Designing a minibinder against a bacterial DUF448 protein

The site on this bacterial DUF448 domain-containing protein is crowded with arginine and lysine. These side chains are long, flexible and positively charged, and any binder that covers them has to compensate for the water it displaces. The starting design is a helical minibinder of 92 residues. All structures and binding effects described here are calculated predictions, not measurements.

Target sequence: MGKGKDHIPIRTCISCGVKRGKRELSRLVVNGKGQLIRDDEGKRHGRGAYVCKTKSCREQLSKNKRIRSRFRTEKAVIISPDLWEE

Starting binder sequence: MNLIDAVKKELSEKEIEEVLKKEYGITDKNDIRDVVYELLDGIKMKKKGKKFIPTKDDKELLKNILLDAKGYKMSEKEVEKFIDEIYKAINN

Predicted complex (target, then binder):
């Protein structure tokens, strides 16, 4: 897969575990307030997690037991209802 | 130098970024950040004499980035072993 004429970086979705081209995924970081936010422009500092843009994978984030360990935070990560709003 | 050496020398953010660009051909900003912050967290714990234990998600991210790198001469298993050596260097 990575040897085609158009090499697209691959990432693994933290929700479903499926490998996809990076453009198929949203990069998420945790801000200083412990809130999960999108990094659409690739400018946010900190550890990232990748998630499919599908409704199923987005909804699974609130139930994902690995979020705290991915971001290495001791406190619960806050997932706001507006995380996915345009 | 390689990323194992970068950890042993406890390089800065900018220095690790340069290693990624020059030695691994990694220029994507998100890839650079994902590797840099993992290693900086590791170096921080190394300086404190504390263990930095990776999760499966941590290793999976590094593996995907390194497999995508222009240094594709390494197989998936060779990359996994290289990643294990990076974490050994962090913890020593």
């Amino acid at each position: 897969m990575g040897k085609g004429k158009d090499h697209i970086p691959i990432r693994t979705c933290i929700s479903c575990g499926v490998k996809r081209g990076k453009r198929e995924l949203s990069r998420l970081v945790v801000n200083g307030k412990g809130q999960l936010i999108r990094d659409d422009e690739g400018k946010r500092h900190g550890r990232g997690a990748y998630v499919c843009k599908t409704k199923s994978c987005r909804e699974q984030l609130s139930k994902n037991k690995r979020i705290r360990s991915r971001f290495r935070t001791e406190k619960a990560v806050i997932i706001s209802p507006d995380l996915w709003e345009e | 130098m390689n990323l194992i050496d970068a950890v042993k020398k406890e390089l800065s953010e900018k220095e690790i970024e340069e290693v990624l660009k020059k030695e691994y051909g990694i220029t994507d900003k998100n890839d650079i950040r994902d590797v840099v912050y993992e290693l900086l967290d590791g170096i921080k714990m190394k300086k404190k004499g504390k263990k930095f234990i990776p999760t499966k998600d941590d290793k999976e991210l590094l593996k995907n980035i390194l497999l995508d790198a222009k240094g594709y001469k390494m197989s998936e298993k060779e990359v996994e072993k290289f990643i294990d050596e990076i974490y050994k260097a962090i913890n020593n």

At the start, binder helix 3 faces target R11, R27, Y50 and the loop from G42 to R47. A binder loop passes target R72, and helix 4 runs along target P9 to T12, K19, R66 and R70. Each mutant is compared with the baseline, the best design so far, and its changes are carried forward only if it becomes the new baseline. Residues belong to the binder unless marked as the target's.

The first mutant combines L40→A in helix 3 with K70→G in a loop, and its rank is essentially unchanged. Neither position holds a lasting contact with the target before or after. E60 loses its salt bridge to target K19 at no evident cost. The starting design remains the baseline.

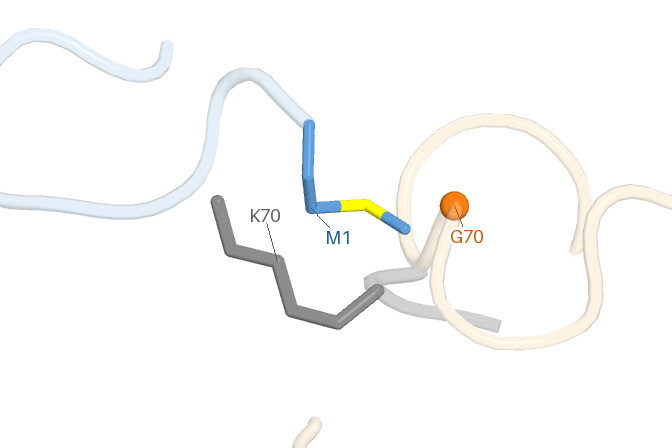
K70→G near target M1, with the old binder laid onto the new pose; in the close-ups, old side chains are gray, new ones orange and target residues blue. In every panel, a dashed line is a polar contact in that particular model; the discussion ignores those that don't recur across predictions.

With E38→Y, N64→D and E76→H, predicted binding is weaker. In helix 3, Y38 rests against target R47 and hydrogen-bonds to target R70, but gives up the glutamate's salt bridge to the former. In helix 4, D64 gains a salt bridge to target K19 while leaving target I10, and D58 loses its pairing with target R70. Position 76 hardly participates. The lost charge pairs may outweigh the new one.

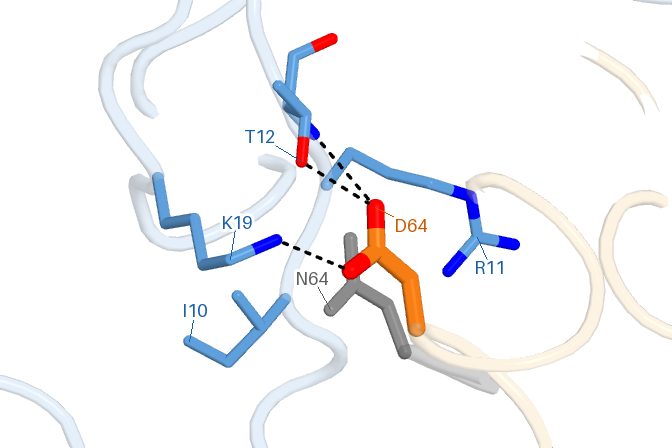
N64→D with target I10, R11, T12 and K19.

D58→E and E60→L, both in helix 4, rank worse. D58 forms salt bridges with target R47, R70 and R72, and the longer glutamate misses R70. L60 lies against target K19 but cannot reproduce the salt bridge to it or the hydrogen bond to target T12. Both side-chain length and polarity could matter here.

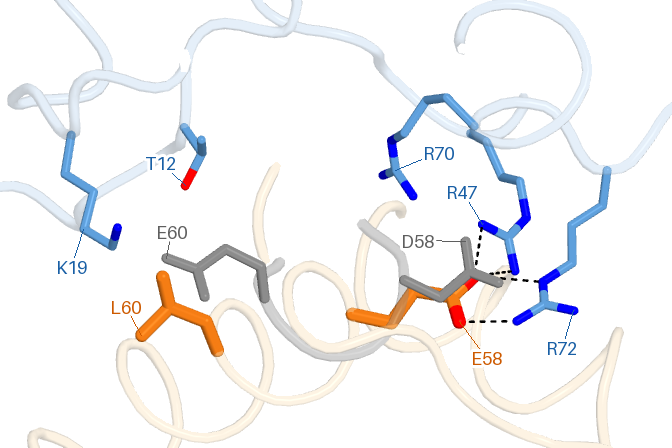
D58→E and E60→L with target T12, K19, R47, R70 and R72.

The calculation disfavors E60→Y with N64→F. Y60 makes no persistent contact, and F64 leans on target K19 instead of target I10. Both original hydrogen bonds to target T12 disappear, suggesting that this strand is better served by polar partners than by aromatic bulk.

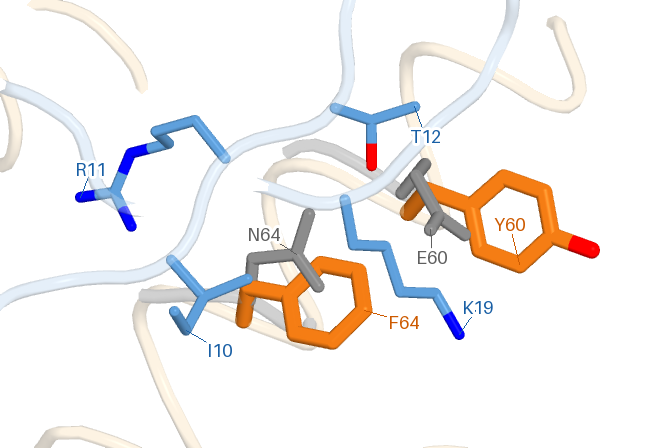
N64→F and E60→Y with target I10, R11, T12 and K19.

Predicted binding weakens with D34→G and E76→T. D34, in helix 3, pairs with target R27 and hydrogen-bonds to target Y50. Glycine does neither and also tends to destabilize helices. Since E76, in helix 5, only grazes target K19, position 34 is the likelier cause.

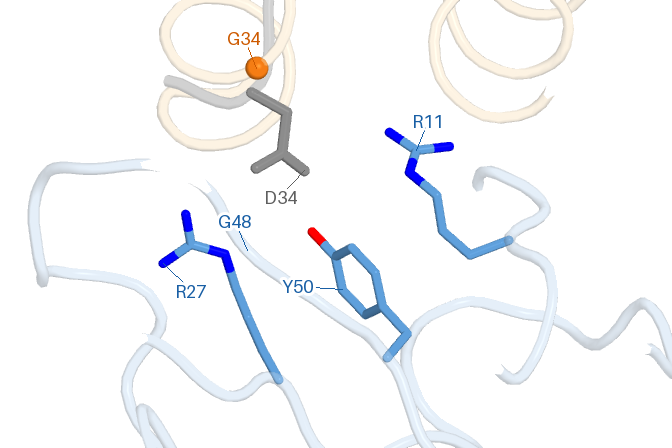
D34→G with target R11, R27, G48 and Y50.

The mutant carrying E38→Q, N64→M and I65→E ranks much worse. The calculation finds no reliable placement for it, so its new contacts cannot be read. The changes remove the charge facing target R47, the hydrogen bond to target T12 and a hydrophobic side chain lying against target R11. Any of these could contribute.

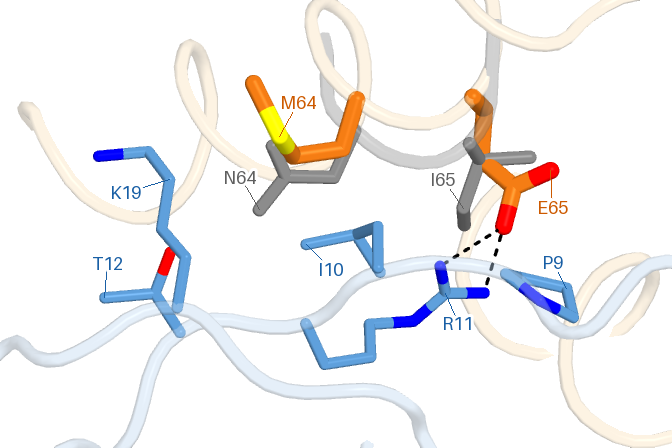
N64→M and I65→E with target P9, I10, R11, T12 and K19.

K50→R and F52→Y, in the loop between helices 3 and 4, make predicted binding stronger. Y52 keeps the ring against target R72, and its hydroxyl allows hydrogen bonds to target R47 and R72. Position 50 stays out of contact, so the tyrosine probably accounts for the gain, although it is not tested alone. This mutant becomes the baseline.

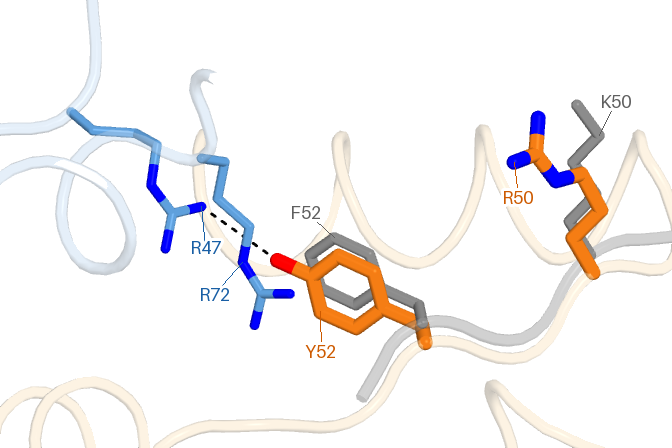
F52→Y and K50→R with target R47 and R72.

N30→I and D31→E, early in helix 3, rank worse. I30 keeps touching target G42 and adds target K22. E31 retains the salt bridge to target R11 and gains one to K22, but loses the aspartate's hydrogen bond to target H7. That loss, or the hydrophobic residue in polar surroundings, might explain the result.

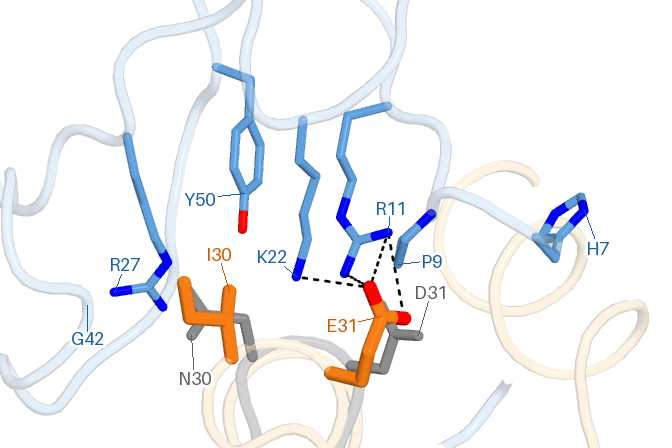
N30→I and D31→E with target H7, P9, R11, K22, R27, G42 and Y50.

For E38→Q with D58→S, predicted binding is far weaker, and no dependable model of the complex emerges. In the baseline both acids pair with target R47, and D58 also reaches target R70 and R72. Neutral side chains can still hydrogen-bond, but they cannot offset this concentration of positive charge, a plausible reason for so large a drop.

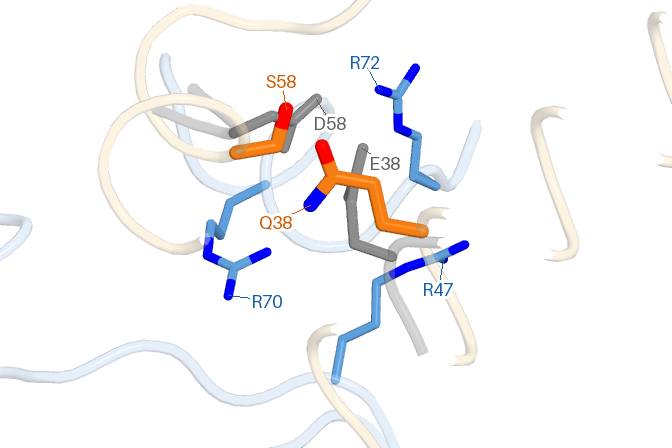
D58→S and E38→Q with target R47, R70 and R72.

L61→Y and K63→V, in helix 4, are disfavored. L61 lies against target R11, whereas Y61 spreads across target T12, A49, Y50 and R70 and forms backbone hydrogen bonds. V63 removes a positive charge from beside target K19. Both look helpful, yet D34 loses its bonds to target R11 and Y50, and I53 loses its backbone hydrogen bond to target R72. New contacts may come at the expense of better ones.

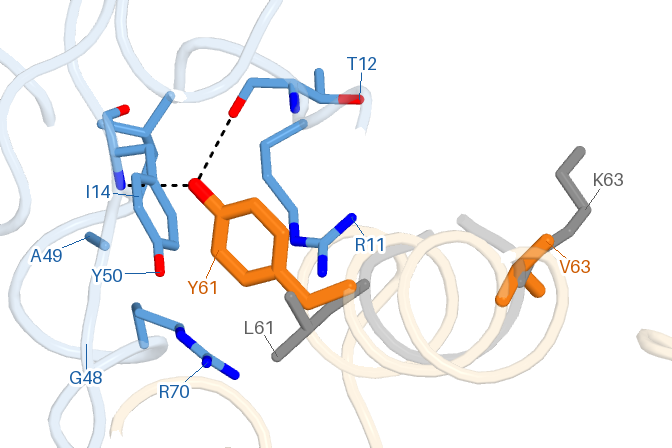
L61→Y and K63→V with target R11, T12, I14, G48, A49, Y50 and R70.

The double charge reversal R33→E and D34→K ranks far worse, leaving the binder's placement uncertain. In the baseline, R33 hydrogen-bonds to the backbone of target G42, while D34 pairs with target R11 and R27. A lysine between those arginines should be repelled, although its effect cannot be separated from that of E33.

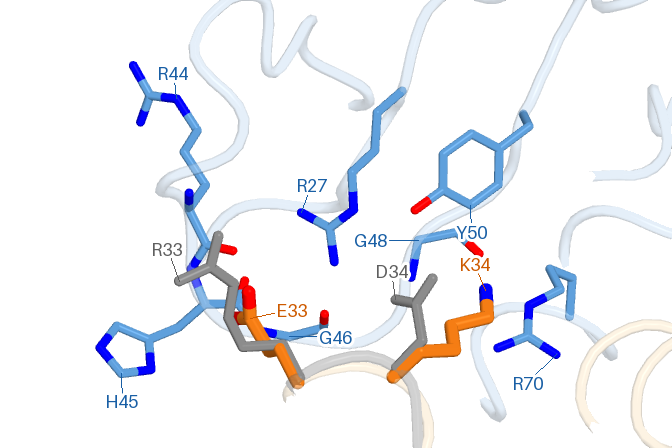
D34→K and R33→E, laid onto the earlier design's pose, with target R27, R44, H45, G46, G48, Y50 and R70.

R33→T, D34→E and I65→T together weaken predicted binding. T33 moves to target H45 and G46. E34 keeps target R27 and Y50 and reaches target R47 and G48, but loses target R11, which T65 also only brushes. Poorer coverage of that arginine is one possible explanation.

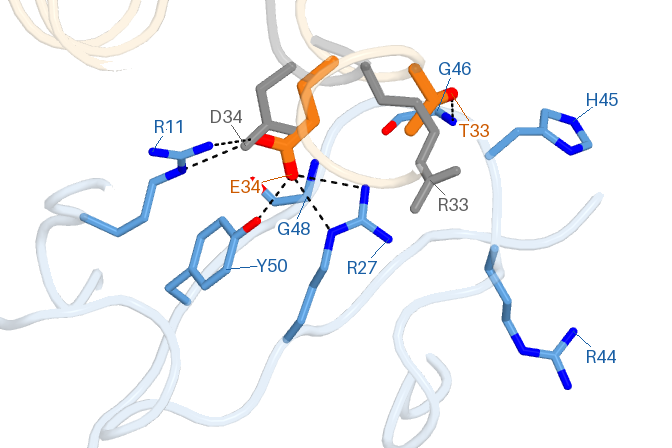
D34→E and R33→T with target R11, R27, R44, H45, G46, G48 and Y50.

The calculation favors N30→Q, D68→S and I90→L. The longer, still polar Q30 rests against target K22 and R27 instead of target G42, and N64 gains a hydrogen bond to target K19. S68, in helix 4, gives up a hydrogen bond to target H7, while position 90 in helix 5 makes no contact. Q30 may help, but no change is isolated. All three enter the baseline.

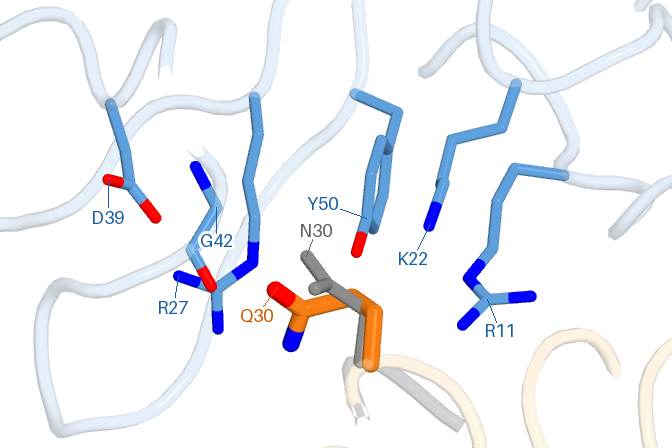
N30→Q with target R11, K22, R27, D39, G42 and Y50.

With D28→N, Y52→D and L61→F, predicted binding stays about level. In the loop before helix 3, N28 loses the salt bridge to target K22, and D52 abandons target R47 and R72. Meanwhile F61 extends from target R11 to target Y50 and R70, and E38 gains a salt bridge to R70. Gains and losses may cancel, and the baseline stays.

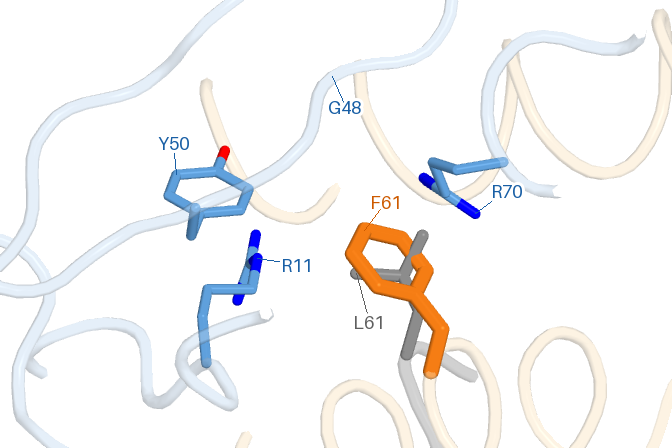
L61→F with target R11, G48, Y50 and R70.

Q30→L, Y52→P and T55→I are strongly disfavored. L30 exchanges target R27 for target G42. P52 scarcely reaches target R72, I55 loses the threonine's faint contacts, and I53 no longer hydrogen-bonds to that arginine. The previous mutant also lost the tyrosine and the I53 bond without falling in rank, so those losses are an incomplete explanation. Proline may distort the loop, or the hydrophobic changes may add their own cost.

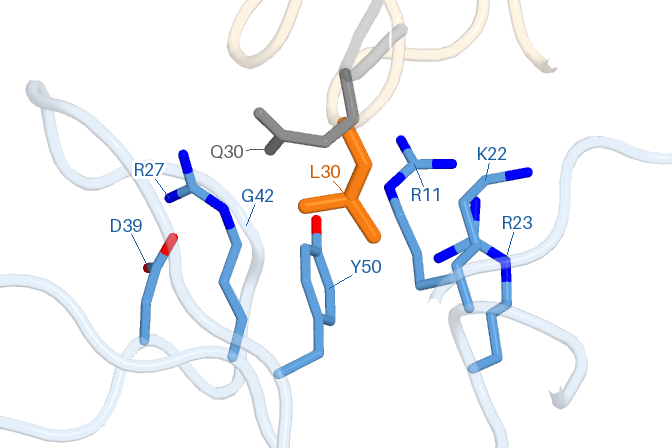
Q30→L with target R11, K22, R23, R27, D39, G42 and Y50.

Predicted binding is weaker with R33→F, D58→N and E60→I. F33 lies along target K43, R44 and H45 without the arginine's backbone hydrogen bonds. N58 has only a hydrogen bond to target R70 in place of its salt bridges, and I60 makes just glancing contact with target T12 and K19. Each change sacrifices polar interactions, so the cost may be shared.

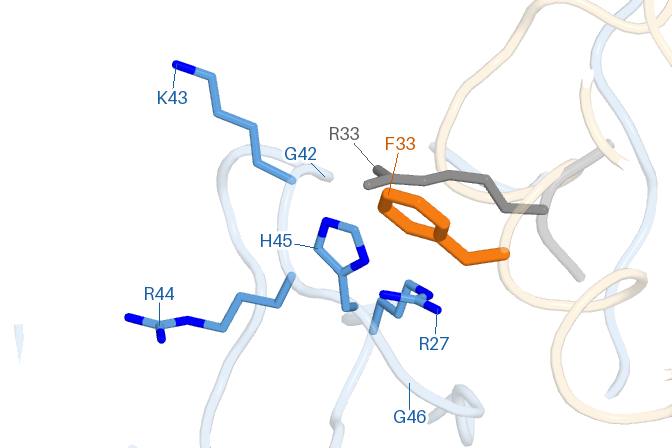
R33→F with target R27, G42, K43, R44, H45 and G46.

E38→D, D57→E and E60→I rank worse. D38 still pairs with target R47, but E57, in helix 4, loses the salt bridge to target R66. I60 makes no lasting contact, and N64 loses its hydrogen bond to target T12. Preserving a charge does not necessarily preserve its partner.

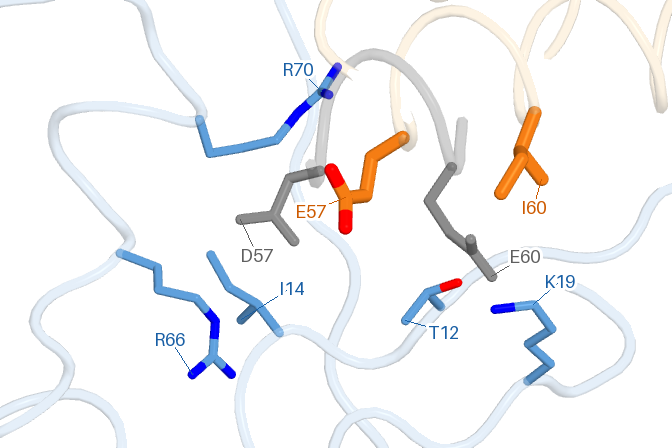
D57→E and E60→I with target T12, I14, K19, R66 and R70.

V36→I, K70→E and Y72→T strengthen predicted binding. Position 36 in helix 3 and loop position 72 have no regular target contact before or after. Position 70 only skims the target's lysine-bearing N-terminal segment, where a negative charge may be more welcome. The contacts do not really explain the gain. This mutant becomes the baseline.

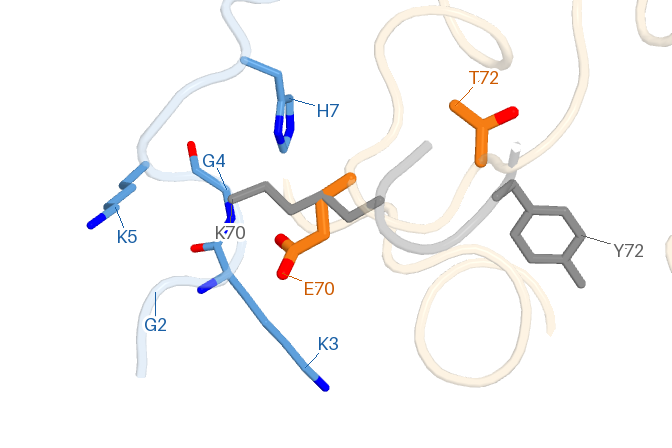
K70→E and Y72→T with target G2, K3, G4, K5 and H7.

D31→E, R33→E and D34→E are disfavored by the calculation. E31 and E34 keep their salt bridges, and E33 trades the backbone of target G42 for target H45. E31 also pairs with target K22, while D28 loses that lysine and target P9. The longer acids may simply redistribute partners, so extra negative charge is no guarantee of improvement.

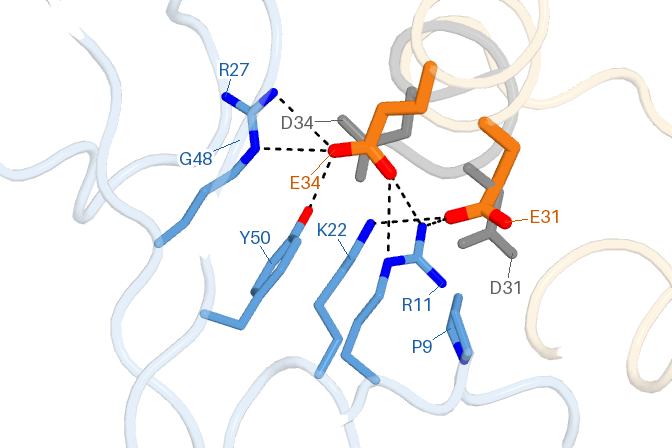
D34→E and D31→E with target P9, R11, K22, R27, G48 and Y50.

The best design overall carries N30→Q, V36→I, K50→R, F52→Y, D68→S, K70→E, Y72→T and I90→L. It ranks far better than the start, and its interface is predicted with confidence.

Final binder sequence: MNLIDAVKKELSEKEIEEVLKKEYGITDKQDIRDVIYELLDGIKMKKKGRKYIPTKDDKELLKNILLSAEGTKMSEKEVEKFIDEIYKALNN

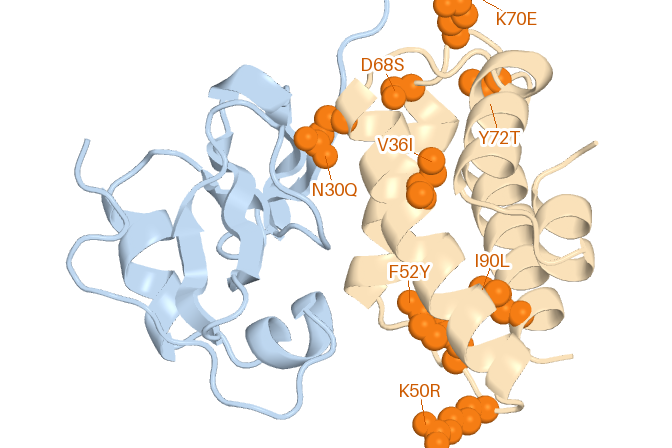
The final complex, with the target pale blue, the binder pale orange and side chains that differ from the start as orange spheres.

For this target, the predictions favor acids of the right length facing its basic residues. D31 and D34 meet target R11, with D34 also holding target R27 and Y50. E38, D41 and D58 surround target R47, with D58 reaching target R70 and R72, and D57 pairs with target R66. Polar E60 and N64 suit target T12, while L61 and I65 provide hydrophobic cover for target R11. Tyrosine at 52 and glutamine at 30 appear in favored combinations, though the tyrosine is not indispensable.

The calculations argue against neutralizing 38 and 58 together, removing or reversing the charge at 34, lengthening the interface aspartates, placing hydrophobic side chains at 30, 60 or 64, and putting proline at 52. Because every mutant combines changes, these are inferred preferences rather than verdicts on single residues.